An arginine on a helix of the target, a bacterial DUF4365 domain-containing protein, sits at the centre of this site, with hydrophobic side chains beside it. The binder is a nanobody, and both chains are numbered sequentially. All structures here are computed, so every effect on binding is a prediction rather than a measurement.

Target: MDAIRLREASRRDYRDPVPFLRRLRVIEHRLLGEPVDPQVRSLRTNKLKEWREARLGALFCHGMSERTGRKVFLSKGEFEDADFVGTWCDGDVQHFAPVQIKELVPEERNAQITLDTLVQGLSMYSGRKDLTVLIHLNRRTHFEPESLVLPPQLPIAALWILACTDSAQSEWAIWGNFLEQAEGTRFAYPT

Starting nanobody: QVQLVESGGGLVQAGGSLRLSCAASGSTFGIVTMGWYRQAPGKQRELVAAIFVDDGTKYADSVKGRFTISRGNAKNTVYLQMNSLSVEDTAVYYCAAAGLSGLWGVSDESEYDYWGQGTQVTVSS

The predicted pose of the binder on its target:
Amino acid sequence: MDAIRLREASRRDYRDPVPFLRRLRVIEHRLLGEPVDPQVRSLRTNKLKEWREARLGALFCHGMSERTGRKVFLSKGEFEDADFVGTWCDGDVQHFAPVQIKELVPEERNAQITLDTLVQGLSMYSGRKDLTVLIHLNRRTHFEPESLVLPPQLPIAALWILACTDSAQSEWAIWGNFLEQAEGTRFAYPT
Amino acid sequence: QVQLVESGGGLVQAGGSLRLSCAASGSTFGIVTMGWYRQAPGKQRELVAAIFVDDGTKYADSVKGRFTISRGNAKNTVYLQMNSLSVEDTAVYYCAAAGLSGLWGVSDESEYDYWGQGTQVTVSS
């Protein structure tokens, strides 16, 4: 990341994912008792898209905090072609990671897209050595991380997968980095 | 669509107490944060206290230990209990509320979507 882009990233408003996730869960539970449009309940209206992405970004950053023992903060909203920017400190060095979110939608919404086709499509990127791609695996299919087949020479910095592992959406997992030796980390939704 | 109505302001002697109330009406189920701002003559409006939907609170340093924000049981009502008042607390006090933008936090008054008309608090020496 060049000095101009690094300065832009450093000026963004970074927040702790945990208070945000807790507040969002309270609103989600409040809406369970209301007659609301299913699209609103699933955060799929145009007005709610950025909040759905903020939720996924916050879950990823929290999962990475649990995995690494280093607190990861995020700045929601687009940064170039990324959907959010994560930040953390390693000693005196602050790191910034632009992250782009992709979703493998439930099969009911699009059965023609598979995890393989989504991953193969990443080879269309051009020279994004600082970009992390996060795939939200939003399907109830069995996932074996070791069976994932990558295109040769993906032009990105990192590839991670995020999924919910229970029906109440209280248990989550991340797997990655698939460009290196991928490992899984399970974590609880913050309460 | 949300209306905020403050009450409880008035004249009080230094060292005294007041309790402000703010009632929200309209489409209130999406309100994530409610709070109090104040503005003294010739000063910028400043945060006093905020309460989040998870009952977390935030206070300005100048009021910590003296002021308490709380939520009522029914309706979207918020209270500000102000104790040990001094002349520096003289201001118009505004209730404010935020929808989904309040999920991220309340570091800036631009994050609040709805504002009341204000209630005067005057502390005499």

That arginine is Arg23, and the binder's CDR2 residues Phe52, Val53 and Asp54 rest against it. CDR1 lies along target Ile27, Arg30 and Leu31, while CDR3 covers target Arg15, Phe20 and Trp51. Each trial makes replacements in the incumbent, the best nanobody so far.

## Trial 1: positions 52 and 53

With histidine in place of Phe52 and leucine in place of Val53, the variant is predicted to bind far less strongly. Both original residues contact target Arg23, and the valine also meets target Val26. No reliable pose emerges, so contacts cannot explain the loss.

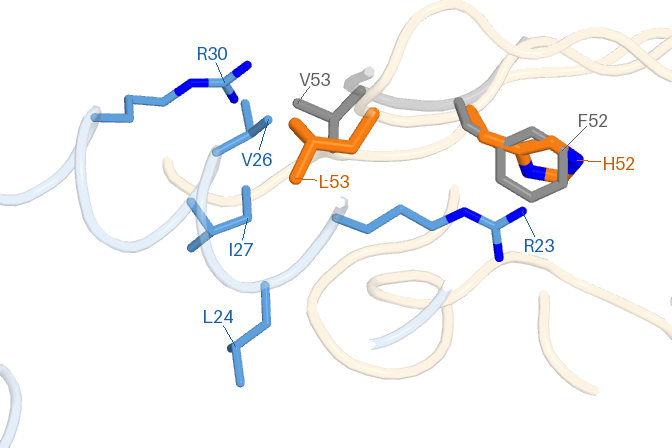
Histidine in place of Phe52 and leucine in place of Val53, overlaid on the earlier pose, with old side chains gray, new ones orange, and target residues including Arg23 and Val26 blue. Here and below, any dashes link polar atoms that lie close in one sampled model; the text follows the consensus of the predictions, so the two can differ.

## Trial 2: positions 103 and 104

Tryptophan in place of Leu103 with tyrosine in place of Trp104 is computed to be strongly unfavorable. In the incumbent's CDR3, Leu103 nestles among target Phe20, Arg23, Leu24 and Trp51, while Trp104 spans target Arg15, Phe20 and Leu74 through Lys76. The variant cannot be placed confidently, and neither replacement can be blamed alone.

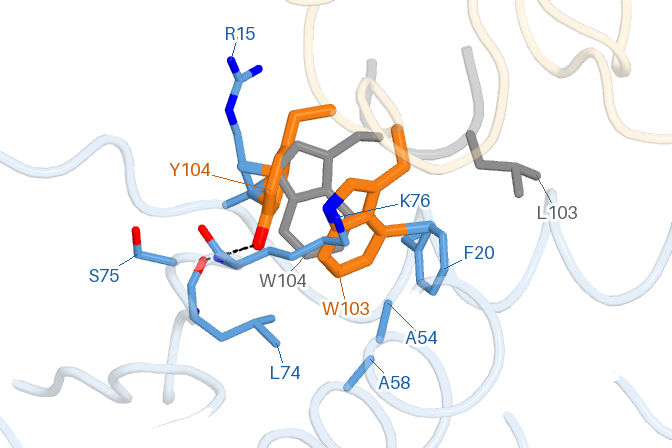
Tryptophan in place of Leu103 and tyrosine in place of Trp104, with target Arg15, Phe20 and Lys76.

## Trial 3: position 30

With leucine in place of Gly30, predicted affinity rises above the incumbent's. This CDR1 glycine has no stable contact, whereas leucine brushes target Ile27 and Leu31. Extra hydrophobic cover or a stiffer loop may account for the gain. Leu30 is carried forward.

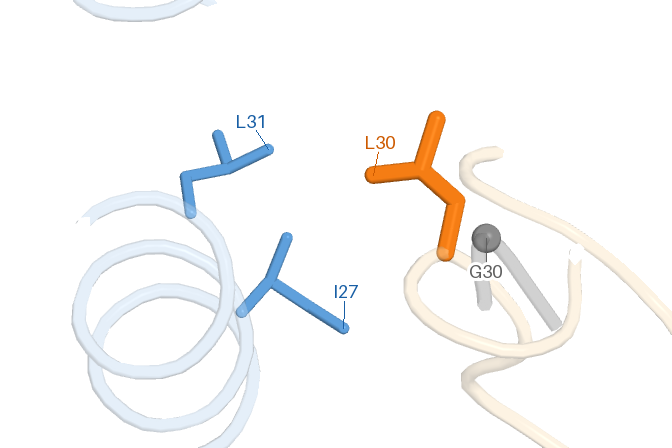
Leucine in place of Gly30, with target Ile27 and Leu31.

## Trial 4: positions 29 and 101

With lysines in place of Phe29 and Ser101, the variant is expected to bind more strongly. Phe29 lies against target Leu31, Glu34 and Val36, with a backbone hydrogen bond to target Arg30; lysine trades these for a salt bridge to Glu34. Position 101 only grazes target Trp51 either way.

Binder Leu30 also settles against target Leu31, and binder Gly102 gains a backbone hydrogen bond to target Arg23. Charge pairing plausibly helps, though neither replacement is isolated. Both are kept.

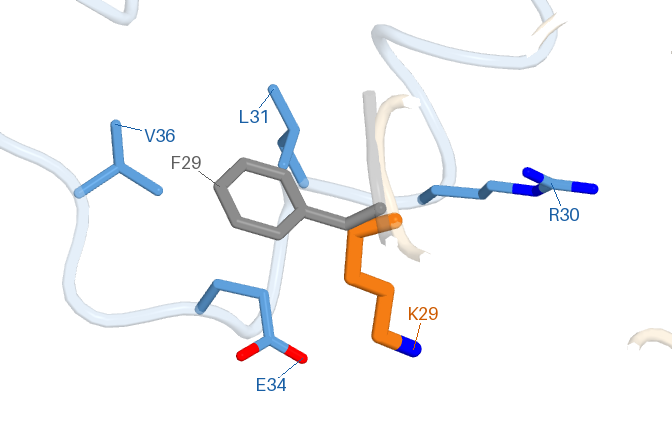
Lysine in place of Phe29, with target Arg30, Leu31, Glu34 and Val36.

## Trial 5: positions 103 and 104

Threonine in place of Leu103 with tyrosine in place of Trp104 is predicted to be highly unfavorable. Both positions lose target Trp51, and tyrosine also gives up target Leu74 and Ser75. Its new hydrogen bond to the backbone of target Lys76 apparently cannot repay the lost packing.

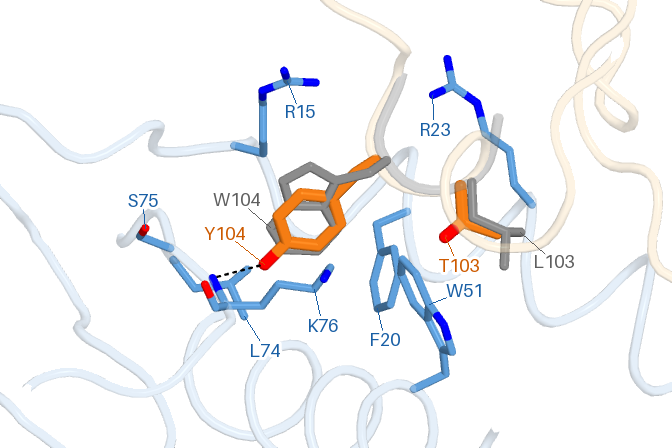
Threonine in place of Leu103 and tyrosine in place of Trp104, with target Phe20, Trp51 and Lys76.

## Trial 6: position 32

With aspartate in place of Val32, modelled affinity sinks far below the incumbent's. Valine presses against target Arg23 and Ile27, which aspartate hardly reaches. Binder Leu103 also loses target Trp51 and its hydrogen bond to Arg23. A carboxylate beside Ile27 probably sheds water without adequate compensation, despite the nearby arginine.

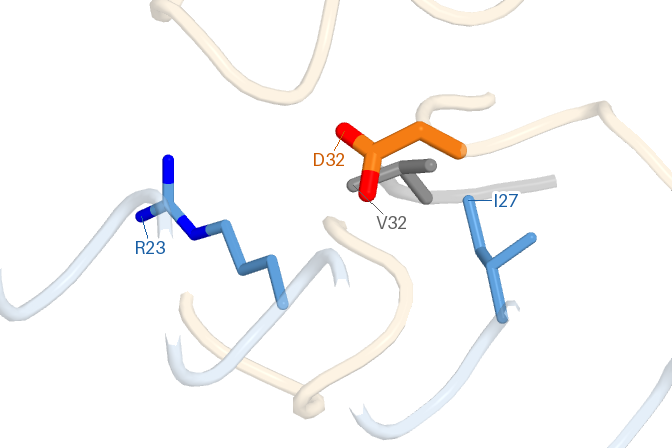
Aspartate in place of Val32, with target Arg23 and Ile27.

## Trial 7: position 103

With glutamine in place of Leu103, the variant is predicted to bind much more weakly. Of leucine's target partners, only Phe20 remains, and backbone hydrogen bonds to target Arg23 and Arg30 disappear. A polar amide seems poorly suited to this largely hydrophobic patch.

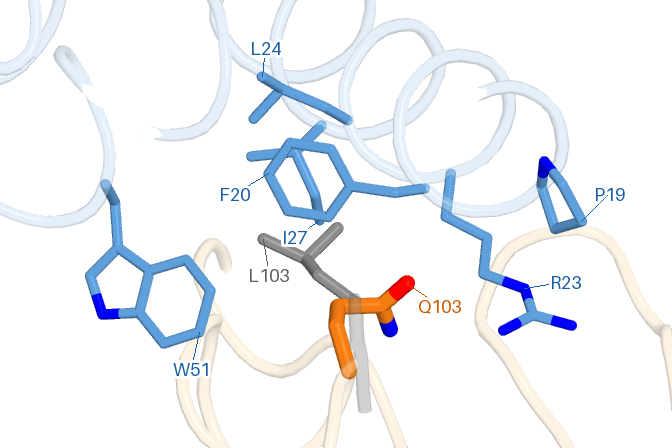
Glutamine in place of Leu103, with target Phe20, Arg23, Leu24 and Trp51.

## Trial 8: positions 29 and 32

Phenylalanine in place of Lys29 with proline in place of Val32 is computed to be unfavorable. The pose shifts: phenylalanine exchanges the bridge to target Glu34 for hydrophobic target residues including Leu48 and Trp51, while proline keeps target Ile27 but leaves Arg23 for Trp51. Binder Lys75 now pairs with Glu34, yet the new contacts apparently fail to offset the losses, which include backbone hydrogen bonds.

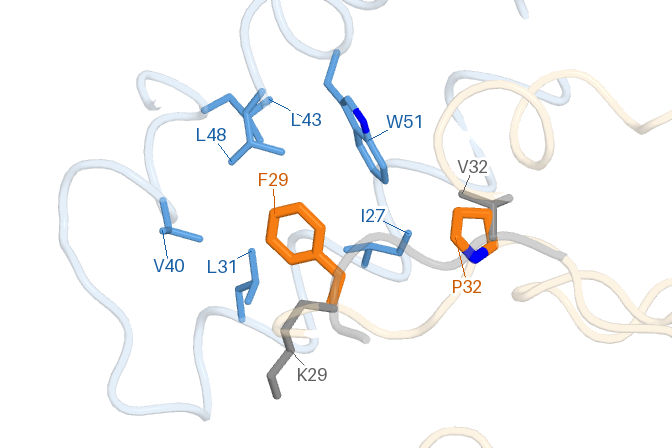
Phenylalanine in place of Lys29 and proline in place of Val32, with the old binder overlaid on the new pose beside target Ile27, Leu48 and Trp51.

## Trial 9: positions 103 and 104

With glutamate in place of Leu103 and leucine in place of Trp104, expected affinity falls far below the incumbent's. Glutamate merely skims the surface that Leu103 fills, and the smaller residue at 104 loses target Trp51 and Ser75. Misplaced charge and reduced aromatic surface could both contribute.

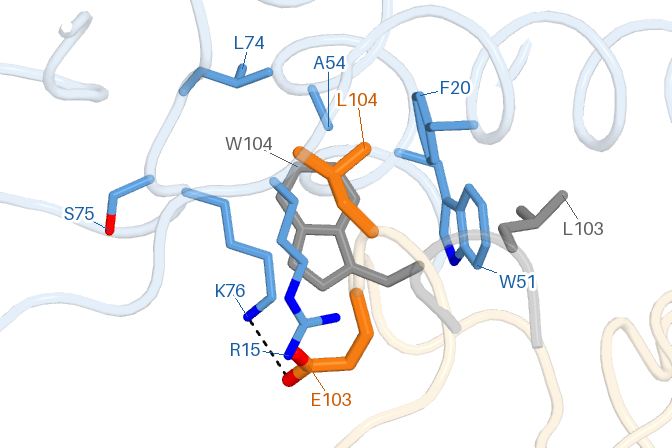
Glutamate in place of Leu103 and leucine in place of Trp104, with target Arg15, Phe20 and Trp51.

## Trial 10: position 103

With phenylalanine in place of Leu103, the variant is predicted to bind less strongly. The ring retains leucine's contacts and adds target Ile27, but binder Ile31 and Gly102 lose their backbone hydrogen bonds to target Arg30 and Arg23, respectively. The extra bulk may nudge the loops out of position.

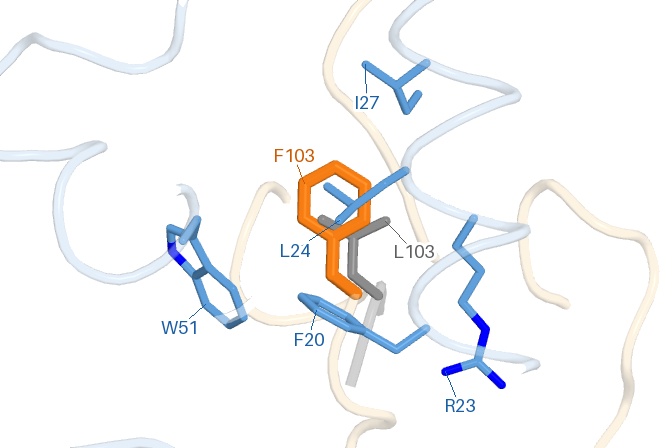
Phenylalanine in place of Leu103, with target Phe20, Ile27 and Trp51.

## Trial 11: position 56

Serine in place of Gly56 has essentially no predicted effect. The CDR2 glycine makes no lasting contact; serine hydrogen-bonds to target Arg23, while binder Gly102 loses its bond to that arginine. These changes may cancel, and the incumbent stays.

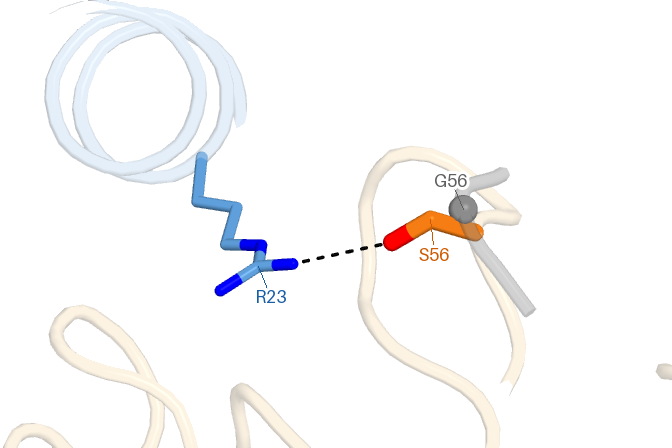
Serine in place of Gly56, with target Arg23.

## Trial 12: positions 29 and 53

With glutamate in place of Lys29 and tryptophan in place of Val53, computed affinity drops far below the incumbent's. Glutamate could repel target Glu34, lysine's partner, and tryptophan could crowd valine's spot against target Arg23 and Val26. Without a dependable pose, both ideas remain conjecture.

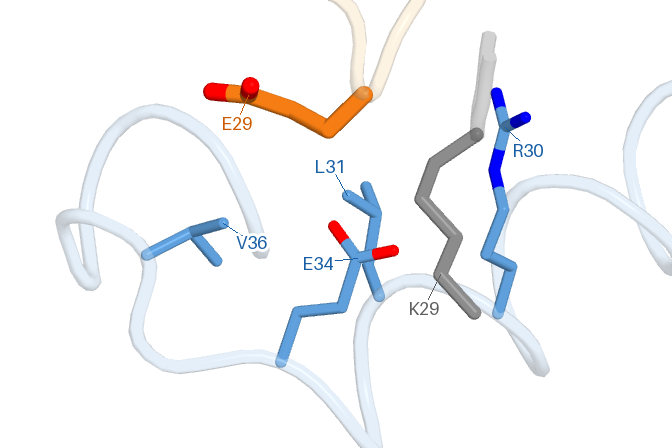
Glutamate in place of Lys29, with target Leu31 and Glu34.

## Trial 13: positions 31 and 105

With tryptophan in place of Ile31 and tyrosine in place of Gly105, the variant is expected to bind far less strongly. Position 31 loses its backbone hydrogen bond to target Arg30, and binder Val32 leaves target Arg23. Glycine grazes target Arg15 and Arg23, whereas tyrosine leans on and hydrogen-bonds to target Lys76. Either bulky ring might disturb the fit.

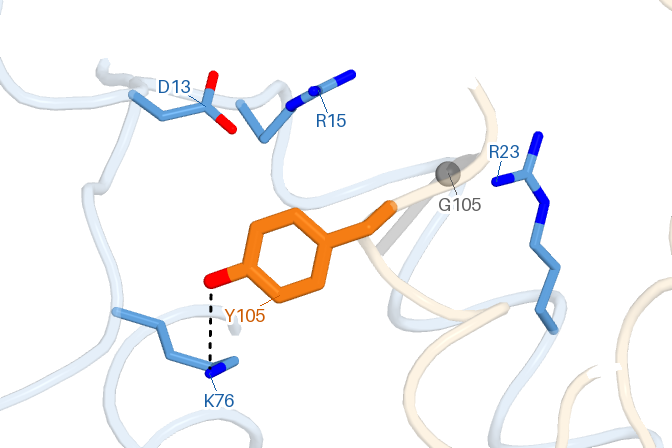
Tyrosine in place of Gly105, with target Arg15, Arg23 and Lys76.

## Trial 14: position 31

Methionine in place of Ile31 is predicted to be roughly neutral. Both residues hydrogen-bond to target Arg30 through the backbone, which may explain why a similarly sized side chain is tolerated. The incumbent keeps isoleucine.

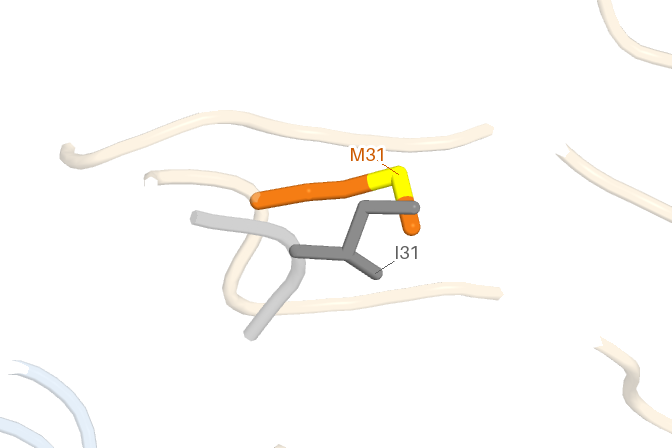
Methionine in place of Ile31, with no target residue near enough to draw.

## Trial 15: positions 54 and 103

With serine in place of Asp54 and glutamine in place of Leu103, predicted affinity sinks far below the incumbent's. Asp54 contacts target Arg22 and forms a salt bridge with target Arg23, which serine cannot reproduce. No trustworthy pose results, and glutamine alone already costs heavily, so serine's share is unknown.

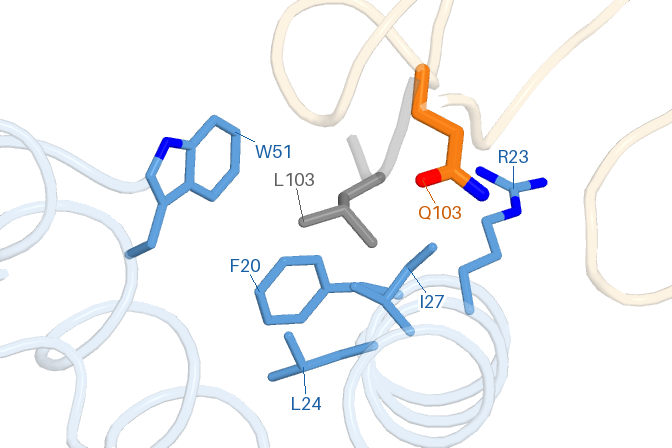
Glutamine in place of Leu103, overlaid on the earlier pose, with target Phe20, Leu24 and Trp51.

## Trial 16: position 103

With valine in place of Leu103, the variant is modelled as binding much less strongly. Valine keeps target Phe20, Arg23 and Leu24 but misses Trp51, and binder Gly102 loses its bond to Arg23. Hydrophobicity seems insufficient without leucine's reach.

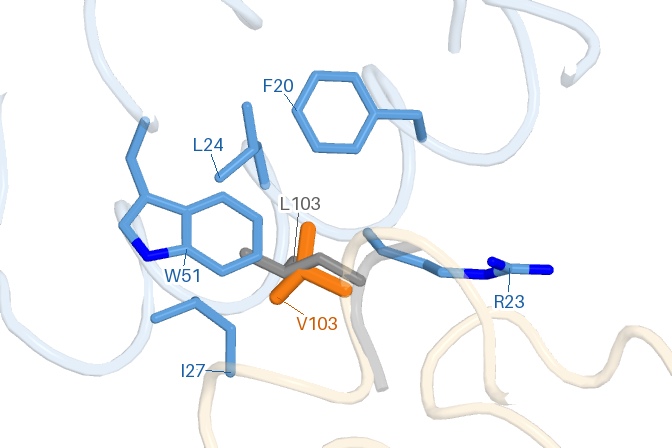
Valine in place of Leu103, with target Phe20, Leu24 and Trp51.

## Trial 17: positions 56 and 105

Serine in place of Gly56 with aspartate in place of Gly105 is predicted to be favorable. Neither glycine holds the target firmly. Serine again hydrogen-bonds to target Arg23, and aspartate makes a backbone hydrogen bond to target Arg15. Binder Trp104 switches its backbone bond from Arg15 to Arg23, and binder Glu111 gains a salt bridge with target Lys76.

Since serine alone is neutral, the gain probably depends on Asp105, perhaps in cooperation with Ser56. Both are kept.

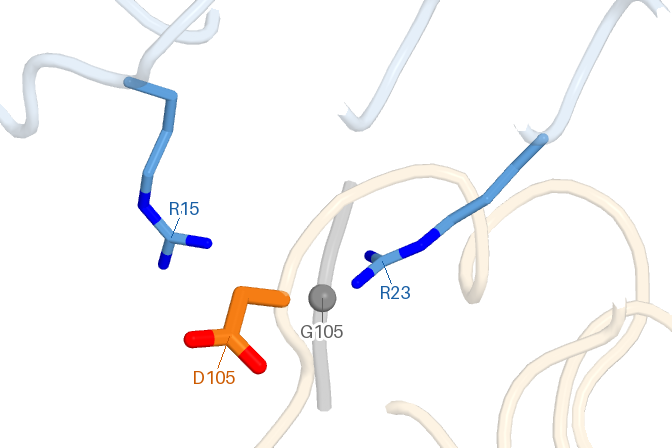
Aspartate in place of Gly105, with target Arg15 and Arg23.

## What the target wants

The best design comes from trial 17. It carries Lys29, Leu30, Ser56, Lys101 and Asp105, has a confidently modelled interface, and is predicted to bind far better than the start.

Final nanobody: QVQLVESGGGLVQAGGSLRLSCAASGSTKLIVTMGWYRQAPGKQRELVAAIFVDDSTKYADSVKGRFTISRGNAKNTVYLQMNSLSVEDTAVYYCAAAGLKGLWDVSDESEYDYWGQGTQVTVSS

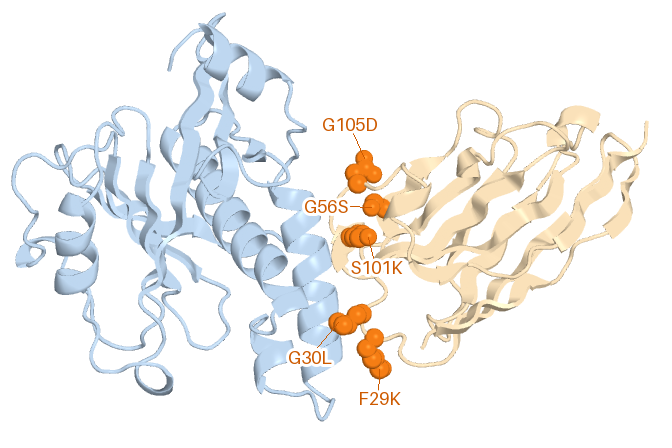
The final complex, with the target pale blue, the binder pale orange, and side chains differing from the start as orange spheres.

The predictions favor a closely fitted hydrophobic core in CDR3. Binder position 103 prefers leucine against target Phe20, Leu24 and Trp51, with shorter, bulkier and polar residues all faring worse. Tryptophan at 104 looks worth retaining, although it is never changed alone.

In CDR1, they favor aliphatic side chains at 30 and 32, along target Ile27 and Leu31, and an intact backbone bond from position 31 to target Arg30. The favored polar partners are binder Lys29 for target Glu34, binder Asp54 and Ser56 for target Arg23, and binder Asp105 near target Arg15, although that support comes from paired replacements. Binder Phe52 and Val53 remain against Arg23 throughout the incumbents.

The models argue against burying an acid at 32, resizing Leu103, or adding bulk that gains contacts at the expense of backbone hydrogen bonds.